# Antibody contacts on the bacterial ribonuclease VapC

Target, ribonuclease VapC: MLVVDTNIVAYLLIEGDRTRDAQALYALDPEWRSEAFLLIEFSNILATYERSGDLARSQAEALLATAESRLRGLIALPHRVALEHARRFGVSAYDARFLAVAEKLRSPLVTEDARLRAAAPSLTRSLAEALMAP

Starting antibody Fv: VH: QITLKESGPTLVKPTQTLTLTCSFSGFSLNSSGMFIGWIRQPPGKALEWLALINDFDFKSHTTSLKTRLTISKDTSKNQVVLTMTNMDPVDTATYYCARGIYKKKETLTVKLIWGQGTTVTVSS VL: ELVLTQPPSVSAAPGQKVTISCSGSSSIFRRVGVSWYQQLPGTAPKLLIYDDSKRHSGIPDRFSGSKSGTSATLGITGLQTGDEADYYCGTLDYRANVYVFGGGTELTVL

Predicted starting complex, target first:
């Protein structure tokens, strides 16, 4: 079981330079968990790509449907928990939701956000670290 | 019961494009961690992995044939299509499709359930 | 890239035991479960063993599997003439996102 943030899911679903590594992570362990905020953030990523012309409307709709149907085990944490973790780690309450899920599930958050890893090194790991770990 | 069936031409001329269809039942490629792969076996030779496509539409191809292979899916029809360009007599083989699942218990495990195969001959 | 190496052939008499080895060339091999496939003449490969040692449904217990370090082993006891086949090990190279097979082992029952 792995805890991931929105960008890891975006790497998997939206073809780009990081897709190969995100797919390797998915093949290694296909049980991905996260905070329910992930889909709110992912829908905004799709909206941005559609507005810029990088995705057609039908592509963005299909990717959102895929994410909604395939991402299981999303956890909706109480807002007070997000606020407490934001205060503790000095991060946004949005990012704090991912850290709080990682702590609750006792599995480090896989994230490519270097500021988030610097803020919570014991609760996070990079994509490269997750792929190298025995 | 999981079943897979390969269909397409049994005879192809050199330089032509081969198109093979895998039709399957008993599972959905929309299910978490599912993939369909293609394998070939030249007469009297070992199994050779060709390509896969998974539930997130991620695609991979064996490096030696990457420029010749295209893989796609139609989940509404339970079909996966493999296209191989510029066929040559050395590509004569039995072609199989198979279903795999990325499943982790203690280690990453992938077991393949195979179709019956279709023999493709490449000859003038 | 992960390479799986098998002996090209093995043989034994009916009723005896045989083992078939599969060695992996990369540290990836330690993180992945090995599957074994039987291919009878003129037929598609059939899953025997997955996750190193687990028998697929309907496979008799005279087929066994194990893995240690960089090597996996298929064991067949009580050999029967119907066991004459090619045997392949296989696993996913999750970094390359390709499935890999060994070169196959031809089992002859004399």
């Amino acid at each position: 079981m792995l805890v991931v943030d929105t960008n890891i899911v975006a790497y998997l679903l939206i073809e780009g330079d990081r897709t190969r590594d995100a797919q390797a992570l998915y093949a290694l362990d296909p049980e991905w968990r996260s905070e329910a905020f992930l889909l709110i953030e992912f829908s905004n990523i799709l909206a941005t790509y559609e507005r810029s012309g990088d995705l057609a409307r039908s592509q963005a709709e299909a990717l959102l449907a895929t994410a909604e149907s395939r991402l299981r085990g999303l956890i909706a944490l109480p807002h007070r928990v997000a606020l407490e973790h934001a205060r503790r780690f000095g991060v946004s309450a949005y990012d704090a939701r991912f850290l709080a899920v990682a702590e609750k599930l006792r599995s480090p958050l896989v994230t490519e956000d270097a500021r988030l890893r610097a803020a919570a090194p014991s609760l996070t790991r990079s994509l490269a670290e997750a792929l190298m770990a025995p | 019961q999981i079943t897979l069936k390969e269909s397409g031409p049994t005879l192809v001329k050199p330089t032509q494009t081969l198109t093979l269809t895998c039709s399957f039942s008993g599972f959905s490629l929309n299910s978490s961690g599912m993939f369909i792969g293609w394998i070939r076996q030249p007469p009297g030779k070992a199994l050779e992995w060709l390509a896969l496509i998974n539930d997130f539409d991620f695609k991979s191809h064996t490096t030696s044939l990457k420029t010749r292979l295209t893989i796609s899916k139609d989940t509404s029809k339970n079909q996966v299509v493999l296209t191989m360009t510029n066929m040559d007599p050395v590509d004569t083989a039995t072609y199989y499709c198979a279903r795999g699942i990325y499943k982790k218990k203690e280690t990453l495990t992938v077991k393949l359930i195979w179709g019956q195969g279709t023999t493709v001959t490449v000859s003038s | 890239e992960l390479v799986l190496t098998q002996p090209p052939s093995v043989s034994a008499a009916p009723g005896q035991k045989v083992t078939i080895s599969c060695s992996g060339s990369s540290s990836i091999f330690r993180r992945v479960g090995v599957s074994w496939y039987q291919q009878l003449p003129g037929t598609a490969p059939k899953l025997l063993i997955y996750d190193d040692s687990k028998r697929h449904s309907g496979i008799p217990d005279r087929f066994s599997g194990s893995k240690s370090g960089t090597s996996a082993t298929l064991g067949i006891t009580g050999l029967q003439t119907g066991d004459e086949a090619d045997y392949y090990c296989g696993t996913l190279d999750y970094r390359a996102n390709v499935y890999v097979f060994g070169g196959g082992t031809e089992l002859t029952v004399l």

The site centres on the target helix bearing Arg20, Gln23, Tyr26, Ala27 and Leu28. It extends to target Leu12, Leu13 and Arg70, the loop at Asp29 and Pro30, and the C-terminal stretch around Leu131. Numbering runs sequentially along each chain and follows no antibody scheme.

All structures and binding effects here are computed, and none comes from experiment. Each mutant is made from and compared with the parent, meaning the best design so far.

## CDR-L3 and the heavy-chain loops

Light-chain Arg95 rests against target Leu131. What does light-chain p.Arg95Phe do?

Prediction: Predicted binding is much weaker, and the parent stays. No reliable bound structure emerges, so contacts cannot explain why a ring serves worse than a flexible, charged side chain.

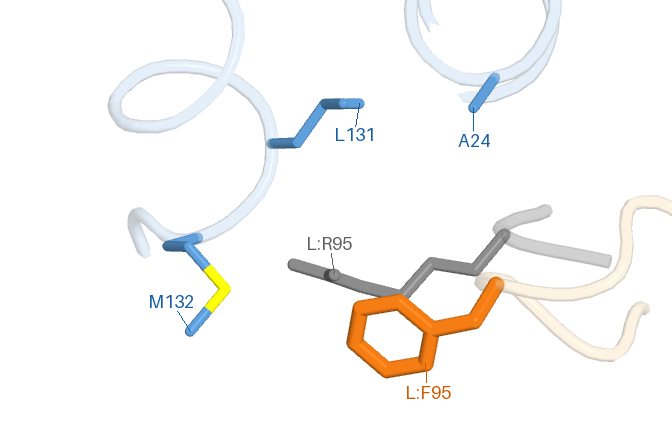
Light-chain p.Arg95Phe is overlaid on the parent's pose near target Leu131 and Met132, with the old side chain gray, the new one orange and target residues blue. The close-ups each come from a single predicted structure, whose polar contacts are dashed; the text goes by what most predictions agree on, which may be fewer bonds.

Heavy-chain Ser32 hydrogen-bonds to target Tyr26, while heavy-chain Tyr102 hydrogen-bonds to target Gln23 and covers Tyr26, Ala27 and Pro30. How does heavy-chain p.Ser32Arg/p.Tyr102Phe fare?

Prediction: This mutant has much weaker predicted binding and is dropped. Its placement is uncertain. Crowding by arginine or loss of the tyrosine hydroxyl could be responsible.

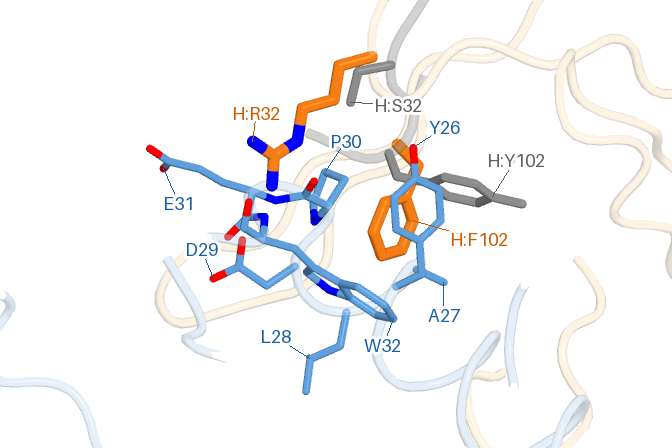
Heavy-chain p.Ser32Arg/p.Tyr102Phe is overlaid on the parent's pose beside target Tyr26, Ala27 and Pro30.

Light-chain Asn97 lies against target Gln23. What follows from light-chain p.Asn97Val?

Prediction: Predicted binding is much stronger, and this mutant becomes the parent. Valine touches both Gln23 and Ala24 of the target, suggesting that this helix face prefers a nonpolar partner to an amide. Elsewhere, heavy-chain Asp55 gains packing against target Arg70, while heavy-chain Asn30 loses a hydrogen bond to it.

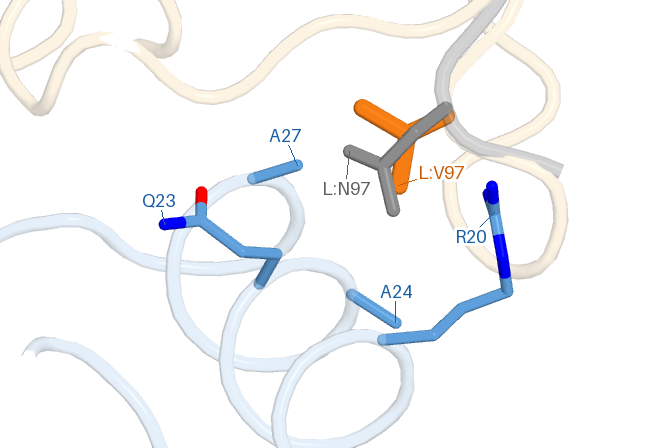
Light-chain p.Asn97Val is shown with target Arg20, Gln23, Ala24 and Ala27.

## Around target Gln23 and Tyr26

Heavy-chain Phe58 contacts target Thr19 and Gln23. Light-chain Tyr94 lies on target Leu28 and Leu131, hydrogen-bonding to the latter's backbone. What happens with heavy-chain p.Phe58Met/light-chain p.Tyr94Asp?

Prediction: The parent is kept, as predicted binding is much weaker. The mutant cannot be placed reliably. A charge beside two leucines is plausibly costly, but two rings disappear together and neither substitution can be singled out.

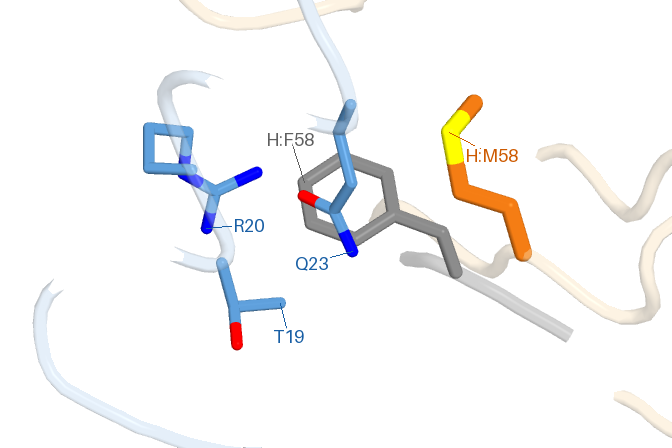
Heavy-chain p.Phe58Met is shown with target Thr19, Arg20 and Gln23.

Heavy-chain Phe56 nestles among target Leu12, Leu13, Tyr26, Thr66 and Arg70, and heavy-chain Tyr102 covers target Tyr26, Ala27 and Pro30. What is the effect of heavy-chain p.Phe56Ile/p.Tyr102Phe?

Prediction: Predicted binding is much weaker, so neither substitution is kept. The antibody shifts, leaving the isoleucine on target Leu12, Gln23 and Tyr26 and the new phenylalanine on Ala27 alone. Hydrogen bonds from heavy-chain Gly33 and Asn54 vanish, which may contribute to the loss.

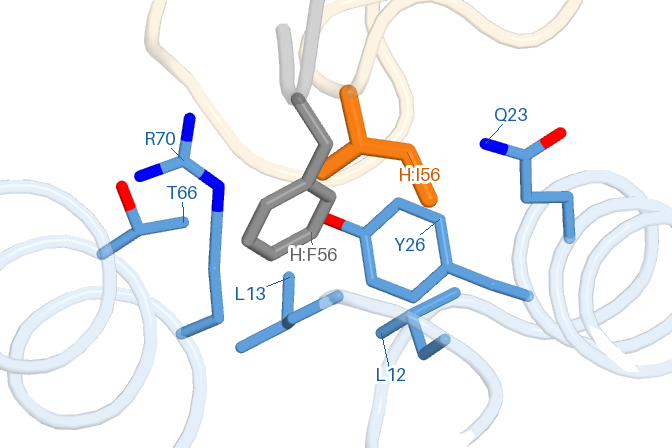
Heavy-chain p.Phe56Ile is shown among target Leu12, Leu13, Gln23 and Tyr26.

Heavy-chain Gly33 and light-chain Ala96 make backbone hydrogen bonds to target Tyr26 and Arg20, respectively. How does heavy-chain p.Gly33Tyr/light-chain p.Ala96Trp compare?

Prediction: Much weaker predicted binding rules this pair out. No dependable complex is obtained, possibly because a large ring cannot fit where the backbone approaches the target so closely.

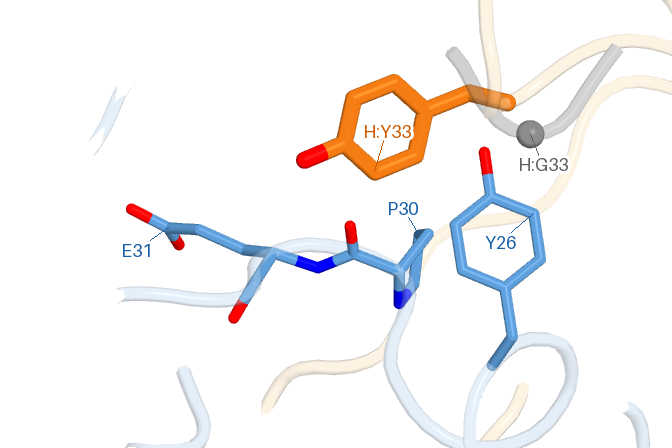
Heavy-chain p.Gly33Tyr is overlaid on the parent's pose near target Tyr26, Pro30 and Glu31.

Heavy-chain Ser32 hydrogen-bonds to target Tyr26, and light-chain Val97 touches target Gln23 and Ala24. What comes of heavy-chain p.Ser32Pro/light-chain p.Val97Leu?

Prediction: Predicted binding is stronger, and both substitutions pass into the parent. Proline only grazes target Tyr26, while leucine adds target Arg20 to valine's contacts. The longer reach may outweigh the hydrogen bonds lost from the serine and from light-chain Arg95, although proline could also help by stiffening its loop.

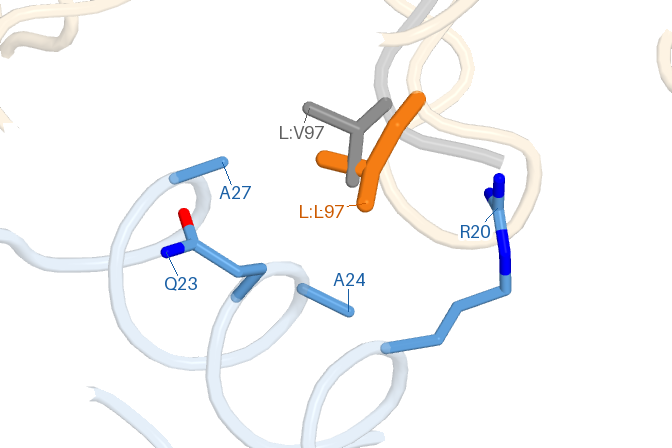
Light-chain p.Val97Leu is shown with target Arg20, Gln23, Ala24 and Ala27.

## The target's Leu12 pocket and central helix

Heavy-chain Phe56 still contacts target Leu12, Leu13, Tyr26, Thr66 and Arg70. What does heavy-chain p.Phe56Ile do alone?

Prediction: Predicted binding is about the same, and the parent keeps phenylalanine. Isoleucine reaches the same target residues, so a ring seems unnecessary. The earlier loss with this substitution may therefore reflect heavy-chain p.Tyr102Phe or the combination, though that parent was different.

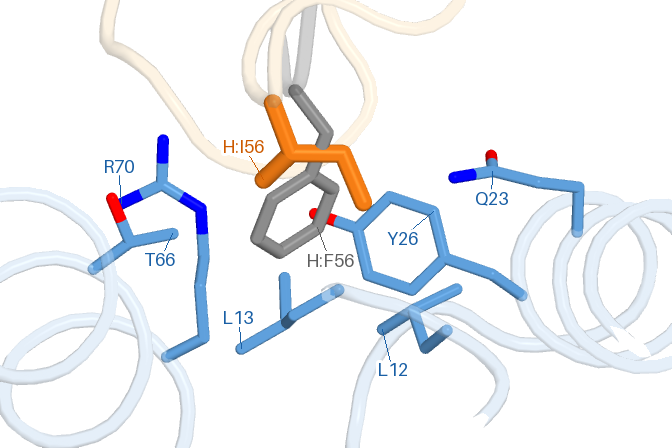
Heavy-chain p.Phe56Ile is shown with target Leu12, Leu13, Tyr26, Thr66 and Arg70.

The backbone of heavy-chain Asn30 hydrogen-bonds to target Arg70, and heavy-chain Leu108 sits on target Ala27 and Leu28. How does heavy-chain p.Asn30Val/p.Leu108Tyr fare?

Prediction: With predicted binding essentially unchanged, the parent stays. Valine keeps the backbone bond, which needs no polar side chain, and tyrosine touches only target Leu28. Heavy-chain Lys103 takes over from Lys104 in the salt bridge to target Asp29, perhaps cushioning the change.

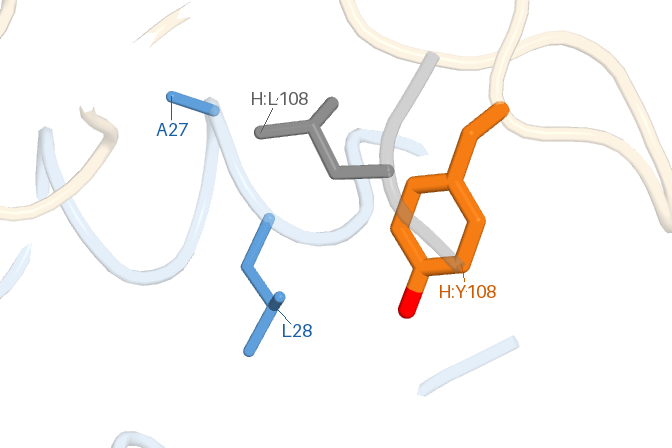
Heavy-chain p.Leu108Tyr is shown beside target Ala27 and Leu28.

Light-chain Leu97 spans target Arg20, Gln23 and Ala24. What happens with light-chain p.Leu97Ala?

Prediction: Predicted binding becomes much weaker, and leucine is retained. Alanine merely brushes target Arg20. Being nonpolar is apparently insufficient unless the side chain also reaches the helix.

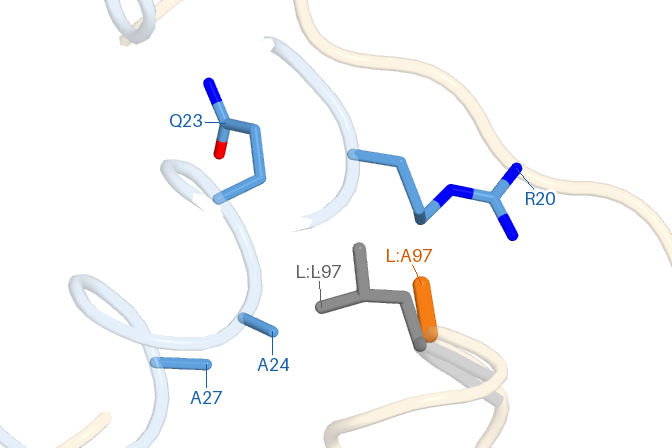
Light-chain p.Leu97Ala is shown with target Arg20, Gln23, Ala24 and Ala27.

## CDR-H2 and its neighbouring loops

Heavy-chain Asp55 contacts and hydrogen-bonds to target Tyr26 and Arg70, also forming a salt bridge with the arginine. What follows from heavy-chain p.Asp55Met?

Prediction: The mutant shows much weaker predicted binding and is set aside. Its bound arrangement is unresolved. Methionine cannot replace the carboxylate's charge pairing or hydrogen bonding, the likely cause.

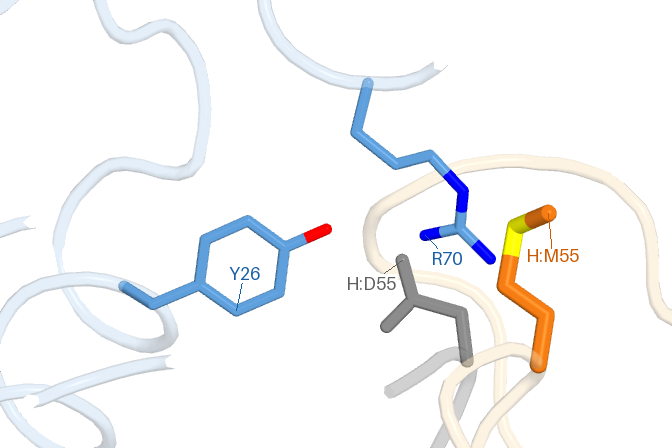
Heavy-chain p.Asp55Met is overlaid on the parent's pose beside target Tyr26 and Arg70.

Heavy-chain Met34 has no lasting target contact, while heavy-chain Phe56 fills the pocket at target Leu12, Leu13, Tyr26, Thr66 and Arg70. What does heavy-chain p.Met34Val/p.Phe56Leu do?

Prediction: Stronger predicted binding makes this the new parent. Leucine keeps those contacts except target Thr66, and valine stays off the target. Heavy-chain Pro32 now meets target Arg70, while heavy-chain Asp55 loses its packing and backbone bond there but keeps the salt bridge. These contacts do not clearly explain the gain, which could come from either substitution.

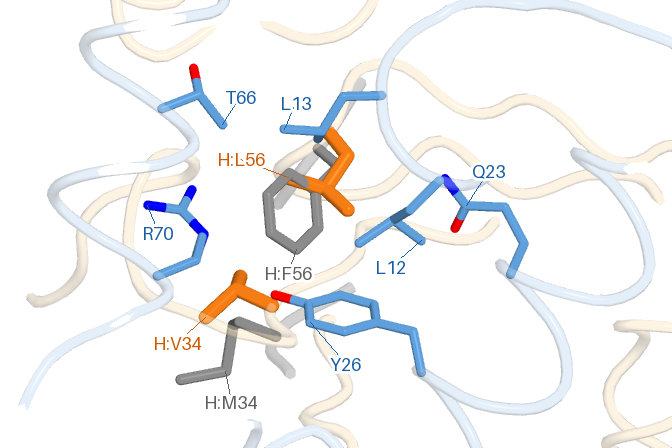
Heavy-chain p.Met34Val/p.Phe56Leu is shown with target Leu12, Leu13, Tyr26 and Arg70.

Heavy-chain Asn54 hydrogen-bonds to target Gln23, and light-chain Leu97 lies across target Arg20, Gln23 and Ala24. How does heavy-chain p.Asn54Lys/light-chain p.Leu97Ile compare?

Prediction: Predicted binding is much weaker, leaving the parent in place. No trustworthy pose is found. A long, charged lysine may fit poorly beside target Gln23, or isoleucine's different branching may spoil the packing.

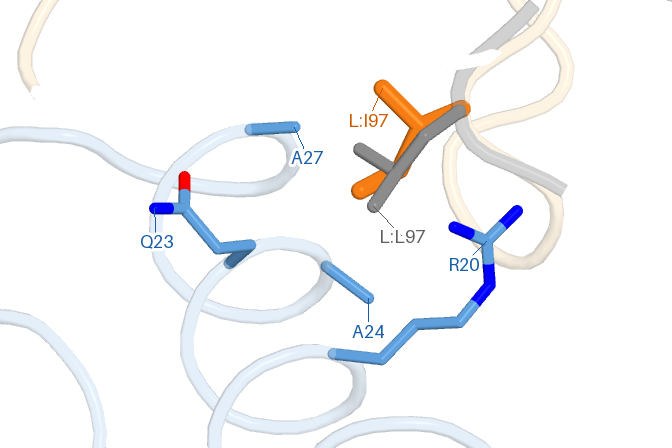
Light-chain p.Leu97Ile is shown with target Arg20, Gln23, Ala24 and Ala27.

Heavy-chain Tyr102 covers target Tyr26, Ala27 and Pro30, whereas heavy-chain Glu106 makes no consistent contact. What is the effect of heavy-chain p.Tyr102Phe/p.Glu106Lys?

Prediction: Predicted binding is weaker, and the pair is dropped. Phenylalanine retains only target Ala27, and lysine finds no steady partner. Every mutant lacking this tyrosine hydroxyl loses ground, suggesting that it helps seat the ring, but it is never removed alone.

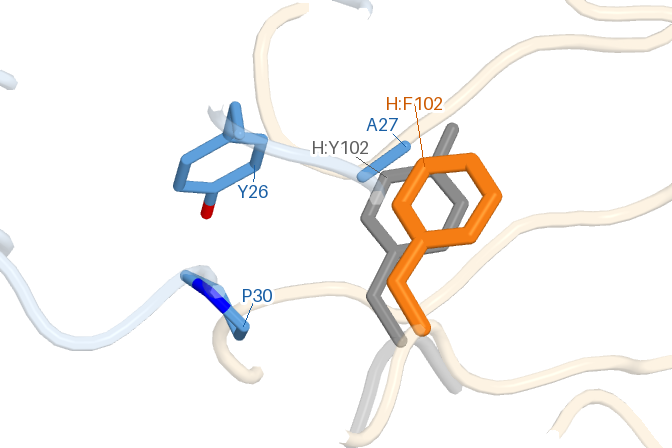
Heavy-chain p.Tyr102Phe is shown with target Tyr26, Ala27 and Pro30.

## The whole interface

The best design overall: VH: QITLKESGPTLVKPTQTLTLTCSFSGFSLNSPGVFIGWIRQPPGKALEWLALINDLDFKSHTTSLKTRLTISKDTSKNQVVLTMTNMDPVDTATYYCARGIYKKKETLTVKLIWGQGTTVTVSS VL: ELVLTQPPSVSAAPGQKVTISCSGSSSIFRRVGVSWYQQLPGTAPKLLIYDDSKRHSGIPDRFSGSKSGTSATLGITGLQTGDEADYYCGTLDYRALVYVFGGGTELTVL

It differs from the start by heavy-chain p.Ser32Pro/p.Met34Val/p.Phe56Leu and light-chain p.Asn97Leu. Its predicted binding is much stronger than the start's, and its interface is modelled with confidence.

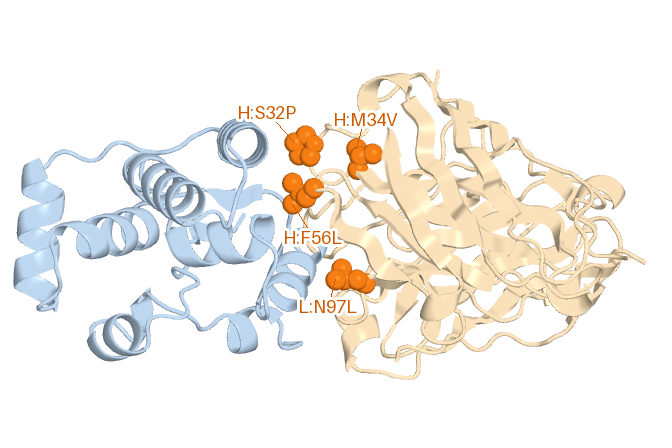
The final complex shows the target in pale blue and the antibody in pale orange, with side chains that differ from the start as orange spheres.

The predictions favor a medium-sized nonpolar side chain, such as leucine, at light-chain position 97, facing target Arg20, Gln23 and Ala24. They also favor a hydrophobic residue, not necessarily aromatic, at heavy-chain position 56 beside target Leu12 and Leu13. Heavy-chain Asp55 is best kept to pair with target Tyr26 and Arg70, and heavy-chain Tyr102 is probably worth keeping too.

Less direct evidence from paired substitutions favors small residues at heavy-chain 33 and light-chain 96, asparagine at heavy-chain 54, and rings at heavy-chain 58 and light-chain 94. Heavy-chain positions 30 and 108 appear more tolerant. The clearest choices to avoid are alanine or asparagine at light-chain 97, phenylalanine at light-chain 95 and methionine in place of the acid at heavy-chain 55.